# Reading a Minibinder's Interface with an Ephrin Receptor

One arginine on a loop of the target, an Ephrin receptor, meets the starting minibinder twice: it forms a salt bridge with a helix and a hydrogen bond with the backbone of a strand.

Target sequence: AAEVLLLDSKAQQTELEWISSPPNGWEEISGLDENYTPIRTYQVCQVMEPNQNNWLRTNWISKGNAQRIFVELKFTLRDCNSLPGVLGTCKETFNLYYYETDYDTGRNIRENLYVKIDTIAADESFTQGDLGERKMKLNTEVREIGPLSKKGFYLAFQDVGACIALVSVKVYYKKEFVEHHHHHHHH

Starting binder, 66 residues: MTIKEKVLERIREELSDSVEIDDVILEKQGKYYRVIYRDEEGIYAGFAKYFPEKDIVILTPLLPVN

Modelled complex:
């Protein structure tokens, strides 16, 4: 089945301008890839302060004709043991949420309306303990959303005390053909 | 030491034993520094955040950019 993209953060030519709440949590960091194409990432690293609750929300995503929607995340995290002087509450996970709505609801994030999809963790071999490594190992995680009944939704990412680089968010569905199932009627 | 100098020191502490650093560029971005460094393999970016209460610099993951 062909994939139909609903969101692709790495393909966007302009700044993402997603909502960070509080503003000093997640921050957009942009650079250029090997072809001088902008790479738009979001990063958070409030590992020295307790009681972190940092939300990042995408723009409103139209569901279109999707039946089953997939979210692919590419990310990496710092190993808490590699960070100097961090609190015992340092995490190596973040939480993925969604909220369906028929319309773009503006910039305010009402956390209680969001439904948790999963806690996203890195494999130990993909945490970045030593920044001197020549190649960054990216985690890839895929989750399914659904079923959805509204016209669209937001995705959100909640950090509660990790040091995260969220490199790519891709949202898509697979266009599926209906398979005909024949029943024989006998009299 | 300035905050910028503390950031540079932290970068060298985390990278110097395993990577020969050709260049480091720091661009202040409000409450943090954008870190761009170059070695023989390429260009990498991320940010450095200074935490004044503990006088510590924390580096985010540094991502290849080119």
């Amino acid at each position: 089945a062909a994939e139909v993209l609903l969101l692709d953060s790495k393909a966007q030519q302009t700044e993402l301008e997603w909502i960070s709440s509080p503003p000093n949590g997640w921050e957009e960091i942009s650079g250029l890839d090997e072809n001088y194409t902008p790479i738009r990432t979001y990063q958070v690293c409030q590992v020295m302060e307790p009681n972190q609750n940092n939300w990042l929300r995408t723009n409103w995503i139209s569901k279109g004709n999707a039946q089953r929607i997939f979210v692919e995340l590419k990310f990496t995290l710092r190993d808490c043991n590699s960070l100097p002087g961090v609190l015992g509450t340092c995490k190596e996970t973040f939480n993925l949420y969604y909220y369906e709505t028929d319309y773009d609801t503006g910039r305010n994030i009402r956390e209680n309306l969001y439904v948790k999809i999963d806690t996203i963790a890195a494999d130990e071999s993909f945490t970045q303990g030593d920044l001197g490594e020549r190649k960054m190992k990216l985690n890839t995680e895929v989750r399914e959303i659904g079923p959805l009944s509204k016209k669209g939704f937001y995705l959100a990412f909640q950090d509660v005390g990790a040091c995260i680089a969220l490199v790519s968010v891709k949202v898509y569905y697979k266009k599926e053909f209906v398979e005909h199932h024949h029943h024989h009627h006998h009299h | 030491m300035t905050i910028k100098e503390k950031v540079l020191e932290r970068i060298r502490e985390e990278l110097s034993d395993s990577v020969e650093i050709d260049d480091v560029i720091l661009e202040k971005q409000g409450k943090y520094y954008r870190v761009i460094y170059r070695d023989e393999e390429g260009i990498y970016a991320g940010f450095a955040k200074y935490f004044p209460e503990k006088d510590i610099v924390i580096l985010t993951p540094l991502l290849p950019v080119n």

All structures and binding outcomes here come from computation, and none from measurement. Each mutant is built on and compared with the reference, meaning the best design so far. Replacements are always in the binder, and residues marked "target" belong to the receptor.

## 1. K31S+L62I

Two binder loops are involved: K31 rests against target N24, and L62 against target L131. How does K31S+L62I compare with the start?

Prediction: The mutant comes out ahead and becomes the reference. S31 hydrogen-bonds to target E27 through both backbone and side chain, I62 stays on target L131, and binder Y44 gains a hydrogen bond to target R134. The added polar contacts may help, but neither replacement can be credited alone.

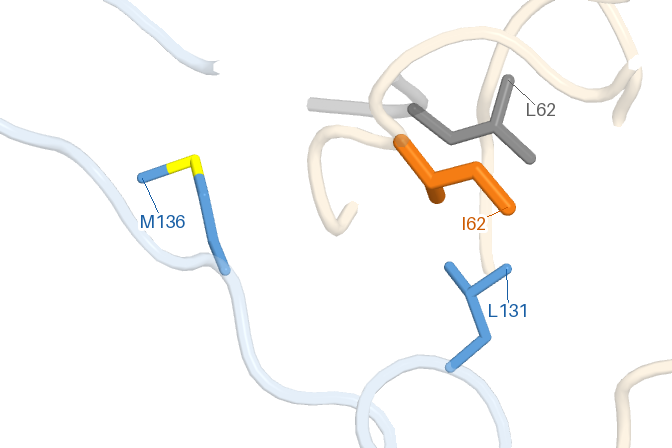
L62I beside target L131 and M136, with the old side chain gray, the new one orange and target residues blue. Only one of the repeated predictions is pictured each time, with dashes for its possible hydrogen bonds; some don't hold up in repeat predictions, and the text doesn't count them.

## 2. R10V

R10, on the binder's first helix, leans on target P84. What follows from R10V?

Prediction: The two designs come out about level, and the reference stays. V10 has no lasting target contact, while binder L15, F47 and F51 pick up target G132, G31 and C45, respectively. The arginine's contact appears dispensable.

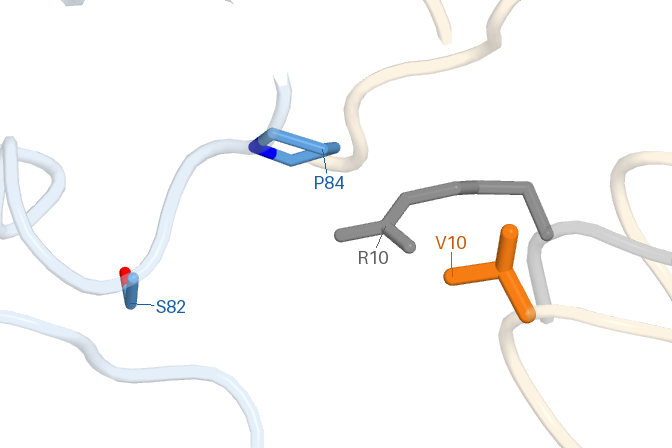
R10V near target S82 and P84.

## 3. Y32N+K49V

Y32, in binder strand 2, lies against target E27, I29 and Q43 and hydrogen-bonds to the backbone of target C45. K49, in strand 4, grazes target C45 and Q46. Where does Y32N+K49V land?

Prediction: It comes out behind. N32 keeps only a hydrogen bond, now to target Q46, and V49 brushes target C45. The binder shifts, and its E14 loses the salt bridge to target R78. Asparagine probably cannot cover the surface that the ring does, though K49V may share the cost.

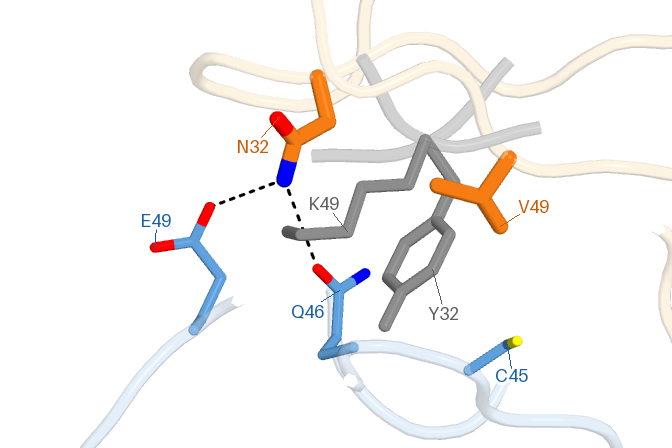
Y32N+K49V with target C45, Q46 and E49, the old binder overlaid on the new pose.

## 4. E13N+D39E

The backbone of binder E13, in helix 1, hydrogen-bonds to target Q128, and D39, in strand 2, forms a salt bridge with target R134. What does E13N+D39E do?

Prediction: Little changes, so the reference stands. N13 keeps the hydrogen bond, which needs no particular side chain. E39 makes no stable target contact, suggesting that this salt bridge contributes little.

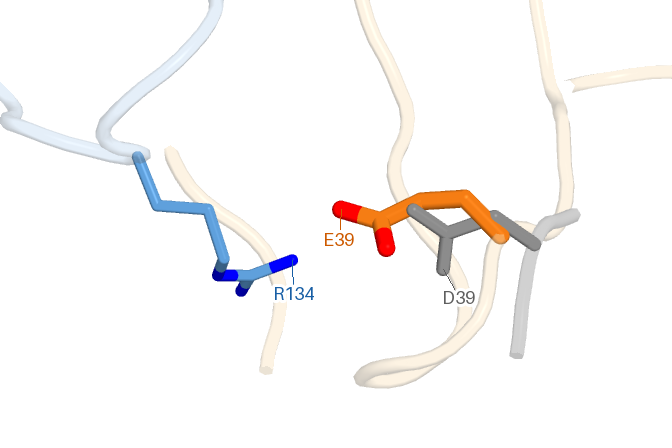
D39E and target R134.

## 5. R34A+F51D

Binder R34, in strand 2, skims target S30 and G31, while F51, in strand 4, sits against target M48. How does R34A+F51D fare?

Prediction: This pair falls behind the reference. A34 just reaches target S30, D51 still meets target M48, and binder E14 loses target Q128. A carboxylate is probably a poor partner for a nonpolar methionine, although R34A could also matter.

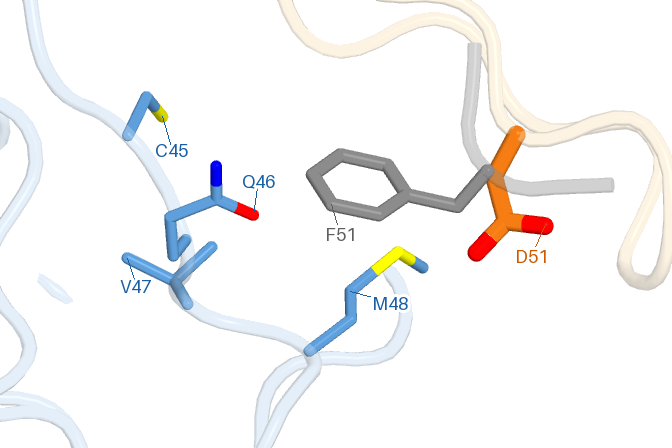
F51D alongside target C45, Q46, V47 and M48.

## 6. K49G

Binder K49, in strand 4, has only glancing contact with target C45 and Q46. What is the effect of K49G?

Prediction: The mutant comes out far behind. G49 holds no target residue, but so small a loss of contact does not explain the result. The lysine may support the binder's own sheet, where flexible glycine is generally unfavorable.

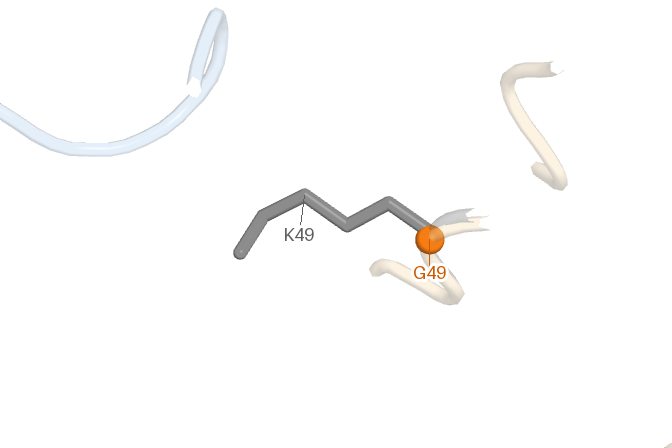
K49G, with the old binder overlaid on the new pose and no target residue near enough to draw.

## 7. I56M

In binder strand 5, I56 nestles against target M48 and P84. How does I56M compare?

Prediction: It is roughly a tie, and isoleucine stays. M56 touches the same two residues, so this nonpolar patch seems to accept either a branched or a flexible hydrophobic side chain.

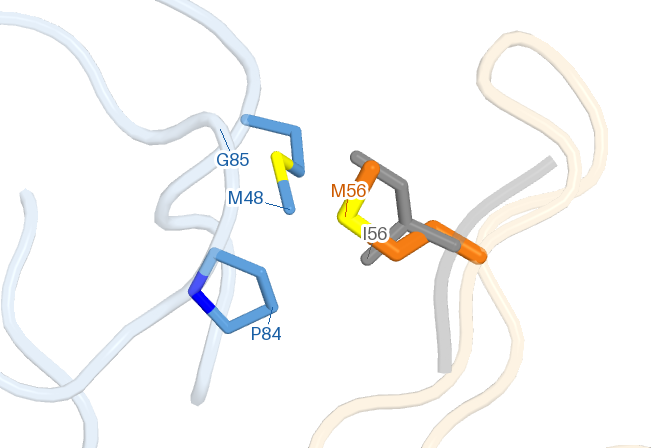
I56M with target M48, P84 and G85.

## 8. L15Y+F51D

Binder L15, in helix 1, contacts target L131, and F51, in strand 4, contacts target M48. What happens with L15Y+F51D?

Prediction: The pair finishes far behind. Y15 reaches target L131 and R134, while D51 hardly meets target M48. Binder Y44 loses its hydrogen bond to target R134, perhaps disturbed by the bulkier residue at 15. Both mutants containing F51D trail, which casts suspicion on it without isolating it.

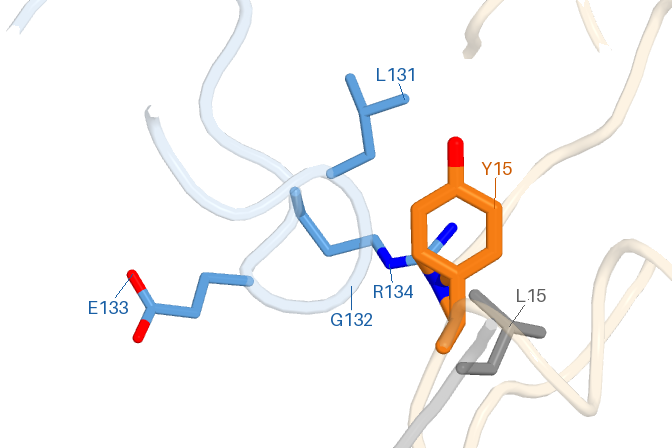
L15Y by target L131, G132, E133 and R134.

## 9. E14D+I56K

From helix 1, binder E14 forms a salt bridge with target R78 and touches target Q128 and L131. I56, in strand 5, covers target M48 and P84. Where does E14D+I56K place?

Prediction: It comes out behind the reference. D14 has no persistent target contact, and K56 retains only target M48. Aspartate may be too short for the salt bridge, and lysine brings charge to a nonpolar patch; either could be responsible.

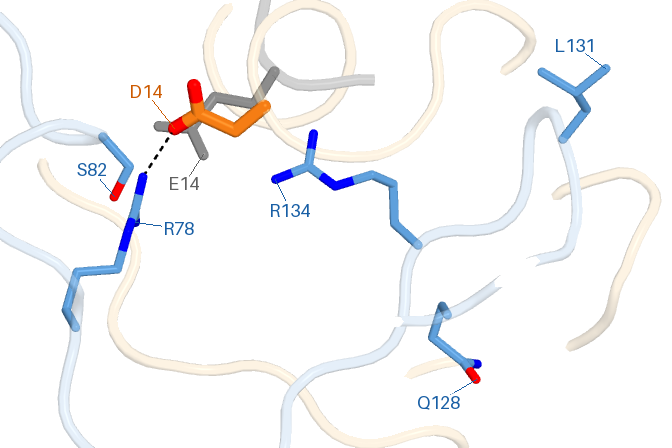
E14D with target R78, S82, Q128, L131 and R134.

## 10. Y44D

Y44, in binder strand 3, lies against target R134 and hydrogen-bonds to it. What does Y44D bring?

Prediction: The replacement puts the design behind. D44 makes no lasting target contact, and the binder moves, its helix giving up contacts with target P84, Q128 and L131. The tyrosine's reach and broad face apparently serve better here than an opposite charge.

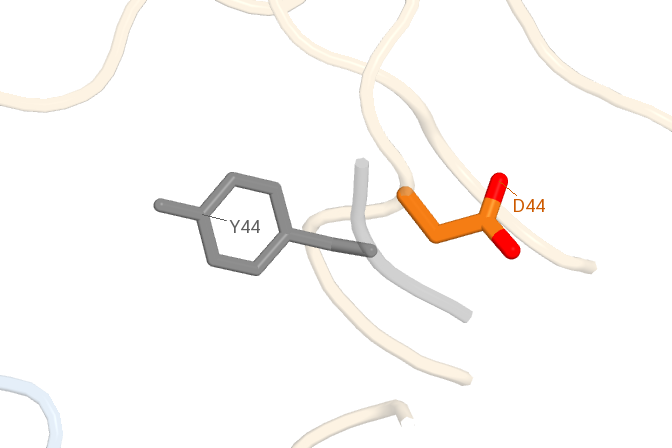
Y44D, with the old binder overlaid on the new pose and no target residue in drawing range.

## 11. L59M+L63Y

Binder L59, in strand 5, hydrogen-bonds through its backbone to target R78, and loop residue L63 touches target M136 and V167. How does L59M+L63Y fare?

Prediction: Mutant and reference come out about even, so neither replacement is kept. M59 preserves the backbone bond, and Y63 settles against target T76, L138 and V167. Binder T60 gains a backbone bond to target R78, while binder Y44 loses its bond to target R134. Gains and losses may cancel.

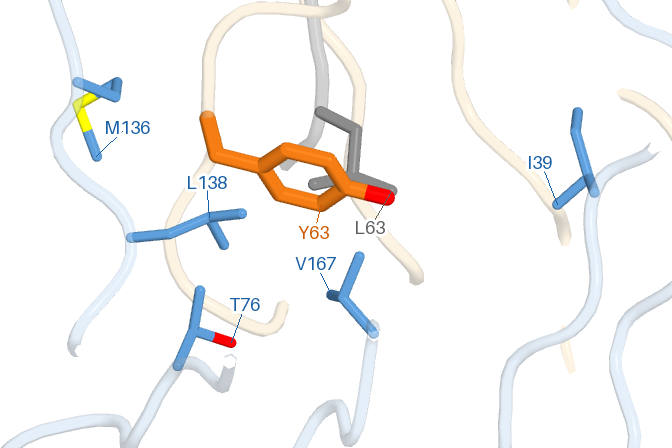
L63Y among target I39, T76, M136, L138 and V167.

## 12. R10N+G30D

Binder R10, in helix 1, meets target P84, and loop residue G30 grazes target E27. What comes of R10N+G30D?

Prediction: This mutant ends up behind. Neither new residue holds a target contact, the binder shifts, and its S31 loses the backbone bond to target E27. Since R10V is tolerated, a plausible cause is G30D, which restricts the loop and puts one acid near another. That remains an inference.

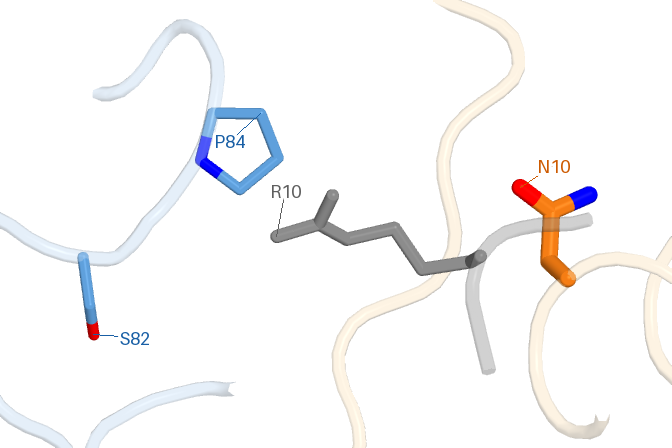
R10N near target S82 and P84.

## 13. P61G

P61, in a binder loop, presses against target T76, L77, R78, F126 and A165. How does P61G compare?

Prediction: Glycine comes out ahead, and this mutant is the new reference. G61 only brushes target T76, but binder A45 now meets target L32, and binder F47 meets target S30 and G31. Removing the rigid proline may let the binder's sheet settle against that target strand.

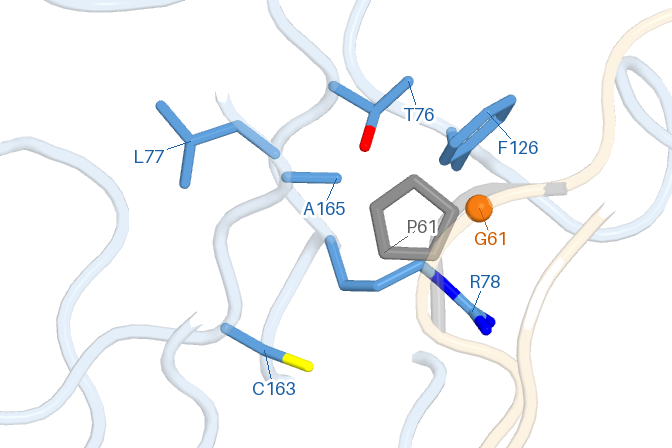
P61G with target T76, L77, R78, F126, C163 and A165.

## 14. D39E+Y44E

Binder D39, in strand 2, now only skims target R134, while Y44, in strand 3, rests on that arginine and hydrogen-bonds to it. What is the result of D39E+Y44E?

Prediction: The design drops far behind. Both glutamates form salt bridges with target R134, yet the binder shifts and its E14 loses the bridge to target R78. Together with Y44D, this suggests that an acid cannot stand in for the ring, even when the charges pair.

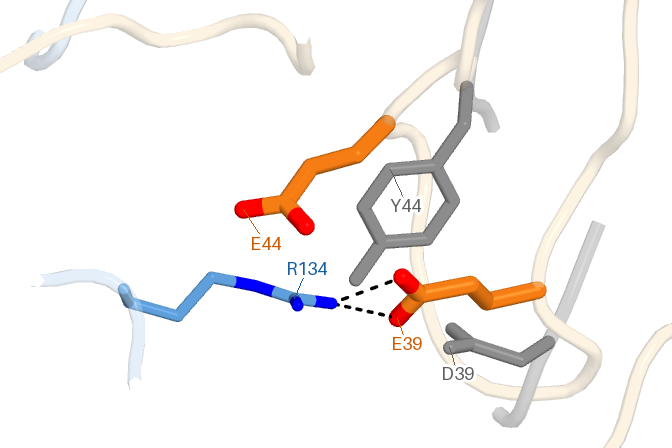
D39E+Y44E around target R134, the old binder overlaid on the new pose.

## 15. D39E+V65I

Binder D39 lightly touches target R134, and V65, in the terminal loop, leans on target Y36. Where does D39E+V65I land?

Prediction: It comes out about level, leaving the reference in place. Neither new side chain keeps a stable target contact. The binder moves, its I58 gaining target L83 and its L59 gaining target M136, which may offset contacts lost along target S30 to L32.

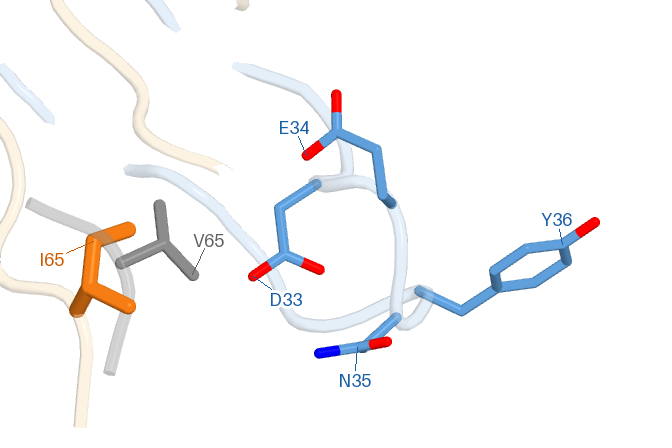
V65I near target D33, E34, N35 and Y36.

## 16. L59A+V65F

The backbone of binder L59, in strand 5, bonds to target R78, and loop residue V65 contacts target Y36. What does L59A+V65F do?

Prediction: The pair comes out behind. A59 keeps the backbone bond, F65 lies against target D33 and E34, and binder A45 loses target L32. An acidic surface may suit phenylalanine poorly, or alanine may weaken the strand; the two effects cannot be separated.

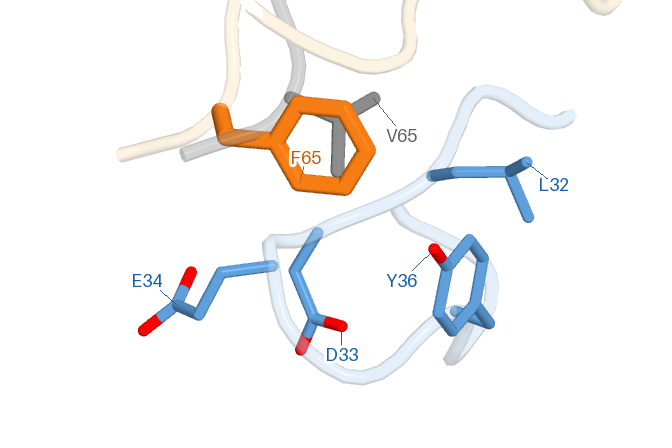
V65F with target L32, D33, E34 and Y36, the old binder overlaid on the new pose.

## 17. A45S+I62L

Binder A45, in strand 3, touches target L32, and loop residue I62 grazes target F126 and M136. How does A45S+I62L fare?

Prediction: The mutant comes out ahead and takes over as the reference. S45 stays on target L32, and L62 fits against target M136. Binder L15 gains contact with target F126 and a backbone-to-backbone hydrogen bond with target R134. Leucine's shape may suit the loop now that it contains G61, though A45S could also contribute.

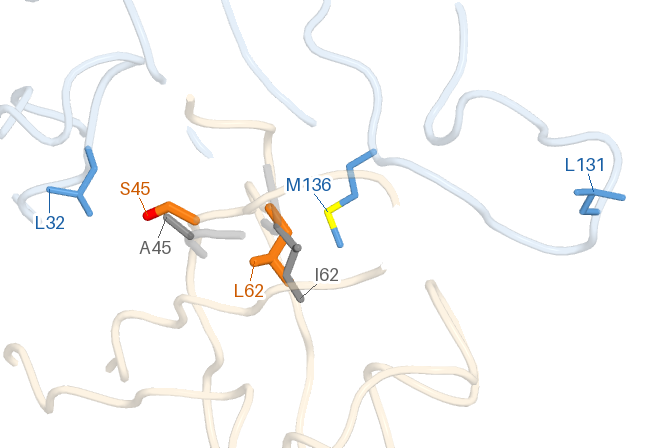
A45S+I62L with target L32, L131 and M136.

## The resulting design

The best design overall is mutant 17: MTIKEKVLERIREELSDSVEIDDVILEKQGSYYRVIYRDEEGIYSGFAKYFPEKDIVILTGLLPVN

It carries K31S+A45S+P61G, with position 62 back at its original leucine. It comes out far ahead of the start in the prediction, and its interface is modelled with confidence.

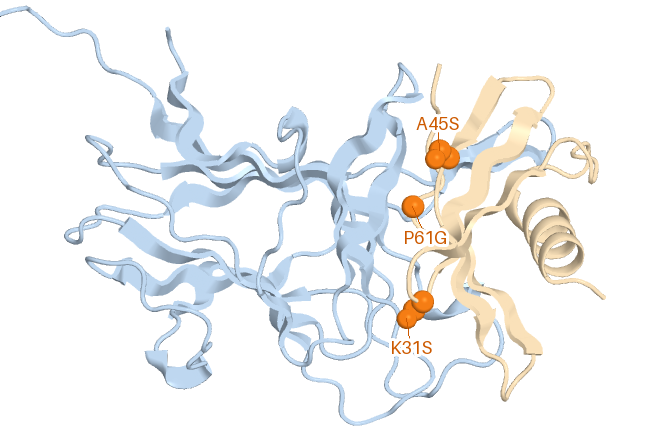
The whole final complex, with the target pale blue, the binder pale orange and side chains that differ from the start as orange spheres.

## What this target wants

The predictions favor a binder that holds target R78 with both a glutamate at 14 and the backbone at 59. Nearby, they favor hydrophobic side chains at binder positions 51, 56 and 58, over the patch around target M48 and P84. Binder aromatics Y32 and F47 cover target I29 and Q43, while binder Y44 meets a basic target residue, R134 earlier and K135 in the final model.

Small residues also feature in the favored binder: serine at 31 bonding to target E27, serine at 45 on target L32, and glycine at 61. Of these, only the glycine is tested alone. Leucines at 15 and 62 meet target F126 and M136, respectively, and binder positions 10 and 63 tolerate some variation.

The predictions argue against glycine at 49 and acids at 44. Less certainly, because the replacements come in pairs, they disfavor charge at 30, 51 or 56, a shorter acid at 14, and loss of the ring at 32.